# Designing a minibinder against Alteromonas peptidoglycan-binding protein CsiV

Target sequence: MLLTFFLMAGSIGSAFAHALPGSVLVFSENEDYLSFTITFSLEDLIIVEPKFESLANVESGTSPSKKALTALRHYIEAHVALSQTSRPLPIRLINATLTEANNEHVGTYSQIELQLVSTPIKPTRTFPLSLKYDALMHEIRSHRVTVYWQNDDVDDIEPLTGVVDFGYRMVDGNPQTYEIAHP

Starting binder: QSLFEALEEAKARYPNNPEAAIAAFIEYVDNQKEAIKAAGSEDTEEELEEIDDEMDELIDDYMEESQ

In silico complex, binder last:
Amino acid sequence: MLLTFFLMAGSIGSAFAHALPGSVLVFSENEDYLSFTITFSLEDLIIVEPKFESLANVESGTSPSKKALTALRHYIEAHVALSQTSRPLPIRLINATLTEANNEHVGTYSQIELQLVSTPIKPTRTFPLSLKYDALMHEIRSHRVTVYWQNDDVDDIEPLTGVVDFGYRMVDGNPQTYEIAHP
Amino acid sequence: QSLFEALEEAKARYPNNPEAAIAAFIEYVDNQKEAIKAAGSEDTEEELEEIDDEMDELIDDYMEESQ
């Protein structure tokens, strides 16, 4: 028992190098609308939602089938919400792309890049935006989220502006909301 | 106005920007959904599901065409 526990604990520790990166959100303010991307590991998605296992067969650099995109849309829109001054903003997942990424701790891994659009930005809407996000985190509590704004300029110094970095937190039975300030 | 016609108007407004057209279209659909909720009929949940399904089909077809 103790030896088995020690070996499992050692193996668990090694396997839990927390190797795969968390979610990255990149917001873009366009002239007439808001868009954003969500990027996270495919392996973590499959762990959380095994029905997505077939995505592992999609060629890197390509998009999944329409049926798989529909399933992704339902999942993402259940776990991601935007609001402004307590008013919900409609969002829609419009595309997904399988890619490969590299991390110094894990090497090469598969990730999925999700493209979302929201409503047009209007003068009556003020920042900050409020984000609820618990995709993957609802089952992988160590999963972290990093949020950026895409800078408007083709400035070669800083393409992204950091906004917030957070982990899993519940407030009164709901995921905590986070403010996304205008850059 | 039908959802098909609303998307065609959005596409005409943003002929070179499918994302902008989709954003305008989902705002139109969101306004229609608010009107459905405000009407408060017995069929509200069914109508909301139907409009979501039609919206998703139209958006997916448009994105496929834009590829």

Every structure and binding outcome here is a computer prediction rather than a measurement.

## Helix 2 and the target's strands and loops

How would you characterise the effect of the binder substitution I26R? It is very unfavourable: predicted binding suffers greatly. In binder helix 2, I26 rests against the target's P90, R92, V117 and S118, whereas the arginine mutant cannot be placed reliably. A long, positive side chain probably fits poorly among these residues, especially beside the positive R92. The starting design remains the incumbent, the best so far and the basis for the next mutant.

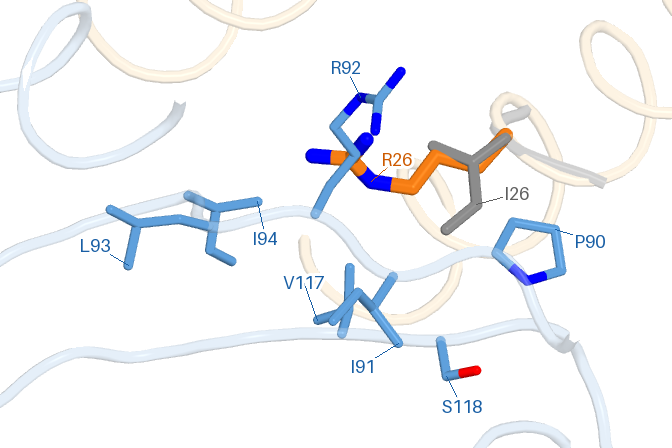
I26R is laid onto the earlier pose near target P90, R92, V117 and S118, with the old side chain grey, the new one orange and target residues blue. Only one of the repeated predictions is pictured each time, with dashes for its possible hydrogen bonds; some don't hold up in repeat predictions, and the text doesn't count them.

What happens to binding in the A20G mutant? It is predicted to rise, and A20G joins the incumbent. Alanine in helix 2 lies against target Y33, which glycine only grazes. Elsewhere, binder I22 gains contact with target R92, binder A23 meets target V117, and binder D56 forms a salt bridge with target R73. Removing a methyl group may let the helices settle more closely.

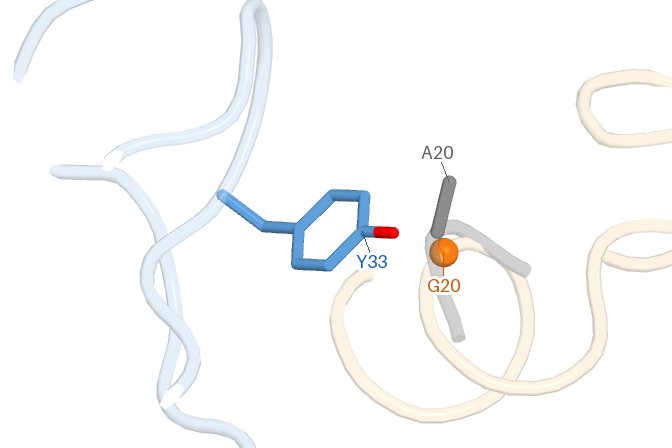
A20G is shown beside target Y33.

## Helix 3 and the target's basic residues

Is E64D predicted to strengthen or weaken binding? Neither, so the incumbent stays. In binder helix 3, E64 only brushes target K66, while the shorter aspartate forms a salt bridge with it. Water may compete for these charges enough that pairing them adds little.

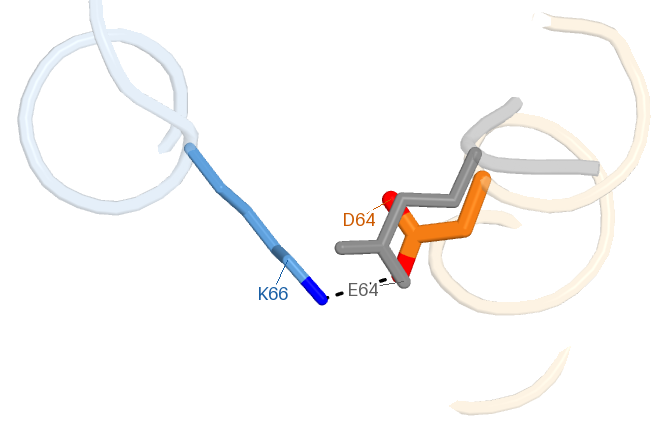
E64D is shown beside target K66.

Does D56N improve recognition of the target? No; predicted recognition is about the same, and aspartate stays. D56, in binder helix 3, forms salt bridges with target R73 and R92. Asparagine still lies against R73 and hydrogen-bonds to R92, suggesting that a neutral polar group can stand in for the charge.

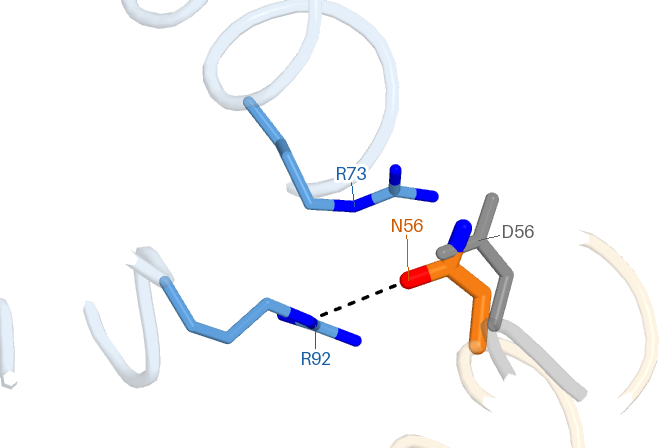
D56N is shown with target R73 and R92.

What is the effect of D56K on binding? It is strongly unfavourable in the prediction, and the mutant is dropped. Lysine touches target R92 but forfeits aspartate's salt bridges to R73 and R92. Binder I22 also loses target R92, and binder I26 loses target P90 and I91. A positive charge facing the arginines plausibly repels them, disturbing helix 2 as well.

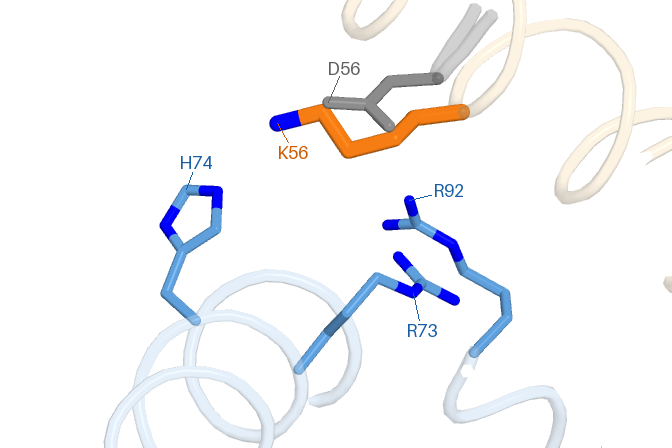
D56K is shown with target R73, H74 and R92.

What happens to binding with D60W? It is expected to go up, and D60W is carried forward alongside A20G. The helix 3 aspartate touches target K66 and forms a salt bridge with R92. Tryptophan spreads across the target's K66, L69, L93 and I94 and hydrogen-bonds to T70, so its broad ring probably helps by covering nonpolar surface.

The surroundings shift too. Binder D52 gains a salt bridge and a backbone hydrogen bond with target R92, although binder K33 brings a like charge near that arginine. Binder I22, I26 and D30 lose their respective contacts with target R92, I91 and R87.

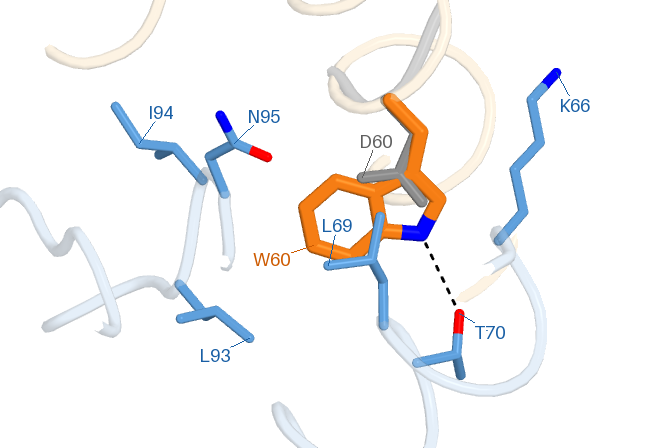
D60W is shown with the old binder laid onto the new pose, among target K66, L69, T70, L93 and I94.

## Around target T119, Y33 and the basic residues

Should E27I strengthen or weaken binding? Neither; predicted binding holds about level, and the incumbent is unchanged. In binder helix 2, glutamate leans on target P120, whereas isoleucine leans on the adjacent T119. This looks like an even exchange of contacts.

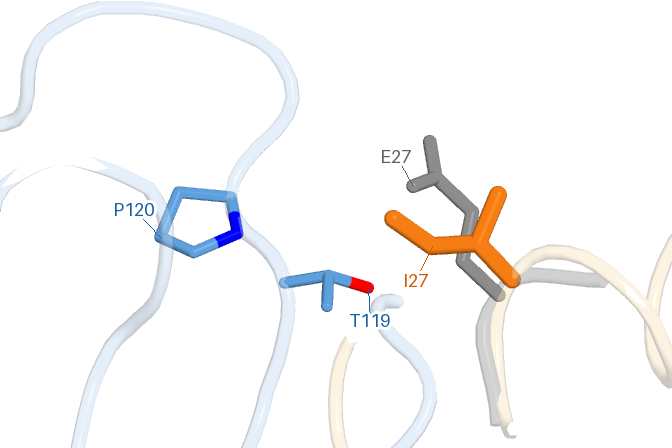
E27I is shown with target T119 and P120.

Does N17M confer better recognition? No, predicted recognition worsens sharply, so asparagine stays. N17 sits in a binder loop and hydrogen-bonds to target Y33, while the methionine mutant has no dependable bound arrangement. Methionine lacks the amide group, which may matter for that bond or for the loop's shape.

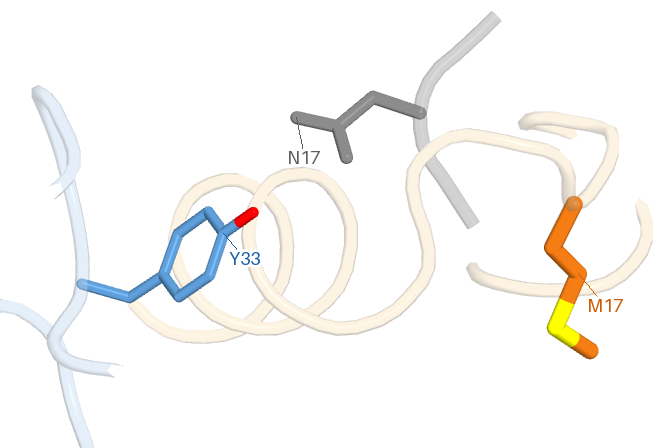
N17M is laid onto the earlier pose beside target Y33.

How does D56A affect binding? Very unfavourably: modelled binding falls far below the incumbent's, and D56 is retained. By now this aspartate hydrogen-bonds to target T70 as well as pairing with R73 and R92. Alanine merely touches R73. Binder W60 also loses target T70 and L93, and binder D52 loses its backbone hydrogen bond with target R92. Taken with the asparagine and lysine mutants, this suggests that position 56 needs a side chain able to accept hydrogen bonds.

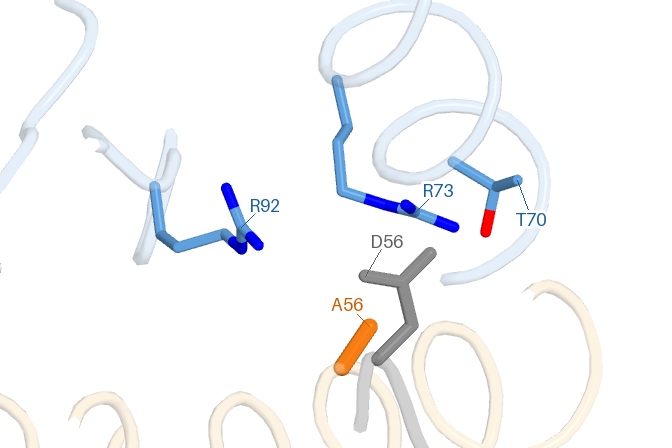
D56A is shown with target T70, R73 and R92.

What becomes of binding in the E19S mutant? It is predicted to stay put, and the substitution is not kept. E19, in binder helix 2, hydrogen-bonds to target Y33 and Q115 and lies against Y33 and V117. Serine retains only the Y33 interactions. A new backbone hydrogen bond from binder G20 to target Y33, and contact between binder I26 and target T119, may make up the difference.

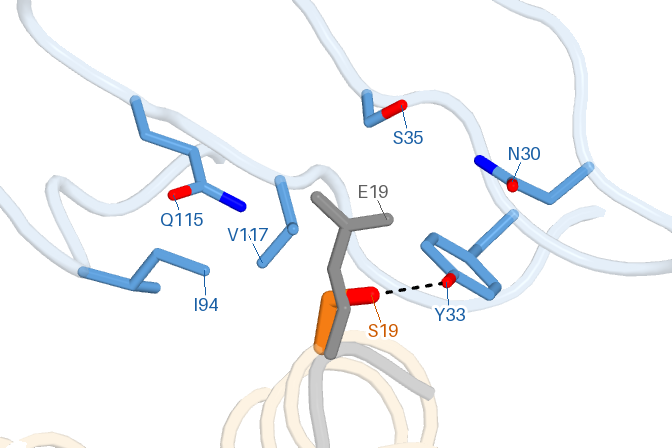
E19S is shown with target Y33, I94, Q115 and V117.

Is D61A expected to strengthen or weaken binding? Neither, and the incumbent stands. Alanine removes this helix 3 residue's salt bridge to target K66 and finds no lasting partner. Binder E57 also loses its bridge to that lysine, but binder E64 gains one, so the nearby acids seem able to cover for each other.

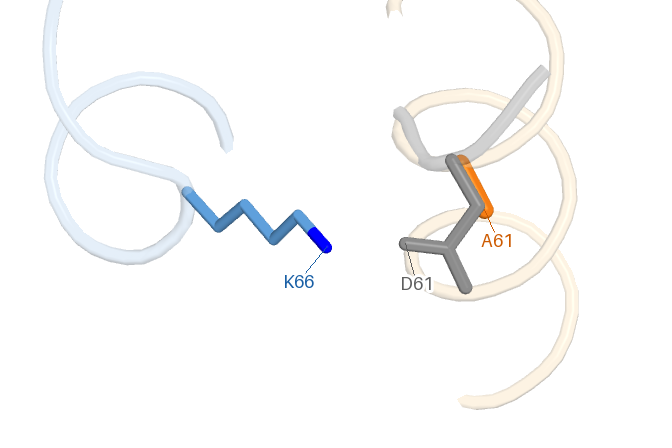
D61A is shown beside target K66.

Does E27L improve recognition? No; computed recognition is essentially unaffected, and glutamate stays. Like isoleucine, leucine trades contact with target P120 for T119. A hydrophobic side chain apparently offers no advantage here.

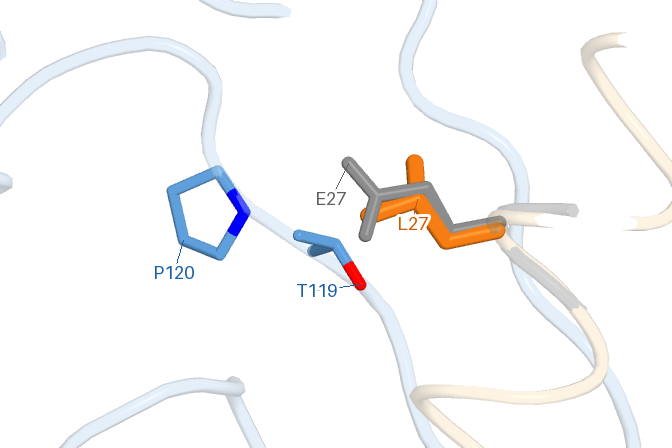
E27L is shown with target T119 and P120.

How would you describe the effect of D53F? It is neutral: predicted binding hardly moves, and the mutant is set aside. D53, in binder helix 3, only skims target R73, and phenylalanine makes no persistent contact. An aromatic ring presumably helps only where it has a surface to cover.

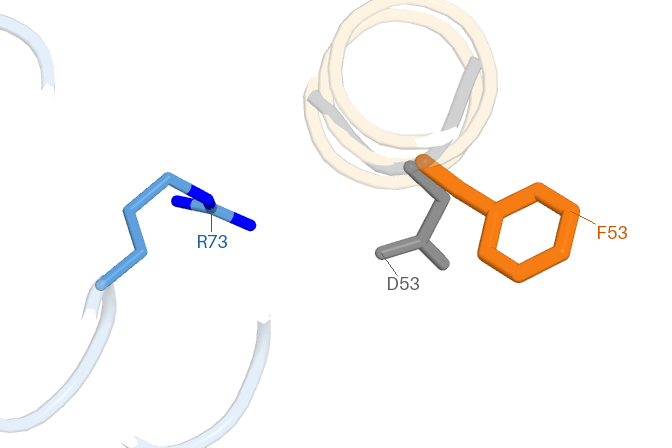
D53F is shown beside target R73.

What happens to binding with E64G? It is predicted to remain much the same, leaving the incumbent in place. Glycine gives up glutamate's glancing contact with target K66. Together with E64D, this suggests that the side chain at position 64 contributes little.

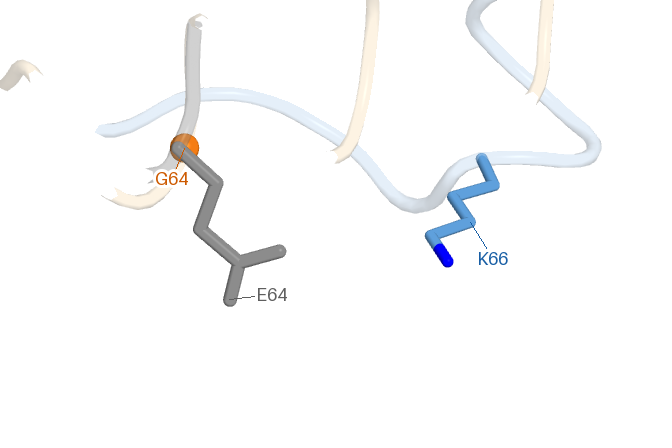
E64G is shown beside target K66.

## The middle of helix 2

Is I26Q predicted to strengthen or weaken binding? Neither, so glutamine is not adopted. Isoleucine rests on target R92, while glutamine reaches target T119 instead. Binder D30 loses target P90, and binder D52 loses its backbone hydrogen bond with target R92, at no evident net cost. Since a polar residue is tolerated, arginine's earlier trouble probably comes from its charge or length.

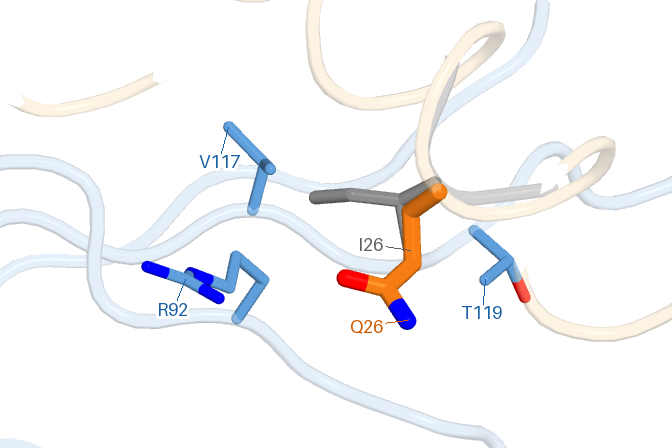
I26Q is shown with target R92, V117 and T119.

Does A23L confer improved recognition? No, predicted recognition worsens, and alanine stays. Binder A23 sits against target Y33, and leucine adds target V117. Binder D52 and E57 gain contacts with target R73 and K66, respectively. However, binder Y14 loses its hydrogen bond to target D32, and binder E27 and D30 come away from target P120 and P90. The extra bulk may wedge helix 2 out of position.

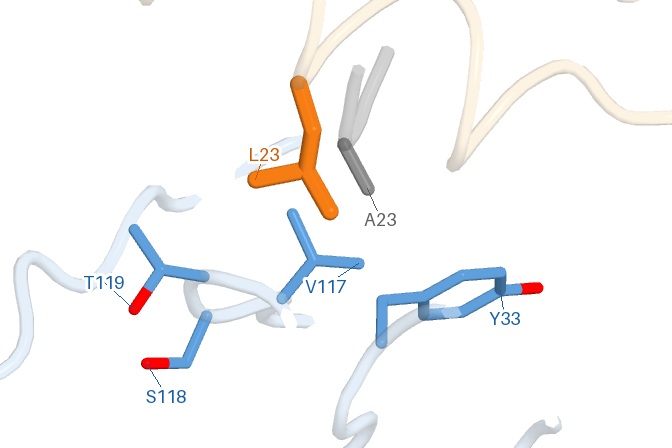
A23L is shown with target Y33, V117, S118 and T119.

What is the effect of I26V on binding? It is favourable: predicted binding improves, and the mutant becomes the incumbent. Valine rests on target R92, as isoleucine does. Binder E64 replaces binder E57 in a salt bridge with target K66, and binder E27 loses target P120. The smaller branched side chain may fit more easily, but the contacts do not clearly explain the gain.

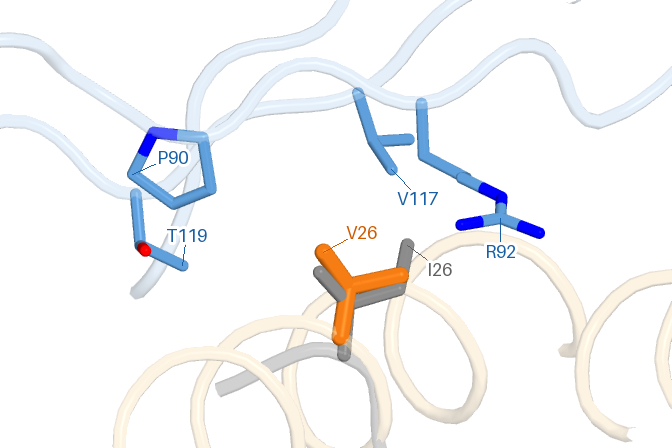
I26V is shown with target P90, R92, V117 and T119.

## The whole interface

The best design carries A20G, D60W and I26V. Its interface is confidently modelled, and its predicted binding is far better than the starting design's.

Final binder: QSLFEALEEAKARYPNNPEGAIAAFVEYVDNQKEAIKAAGSEDTEEELEEIDDEMDELIWDYMEESQ

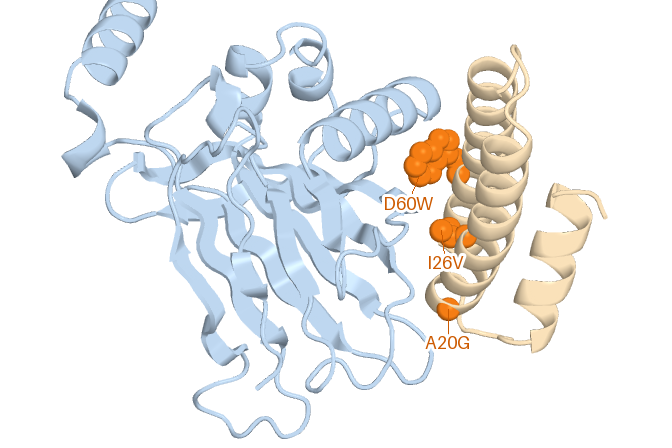
The final complex is shown with the target pale blue, the binder pale orange and the side chains that differ from the start as orange spheres.

On binder helix 3, the predictions favour tryptophan at 60, covering target L69, L93 and I94, and a hydrogen-bond acceptor such as aspartate or asparagine at 56, facing target R73 and R92. Binder I59 and M63 also lie against target I94, though neither is varied here.

On helix 2, they favour small side chains: glycine at 20 and alanine at 23 near target Y33, and valine at 26 against target R92. In the preceding loop, they favour keeping N17. Binder positions 19, 27, 53, 61 and 64 tolerate the substitutions tried without benefiting from them.

The predictions argue against positive charge at binder positions 26 and 56, against removing the polar group at 17 or 56, and against added bulk at 23.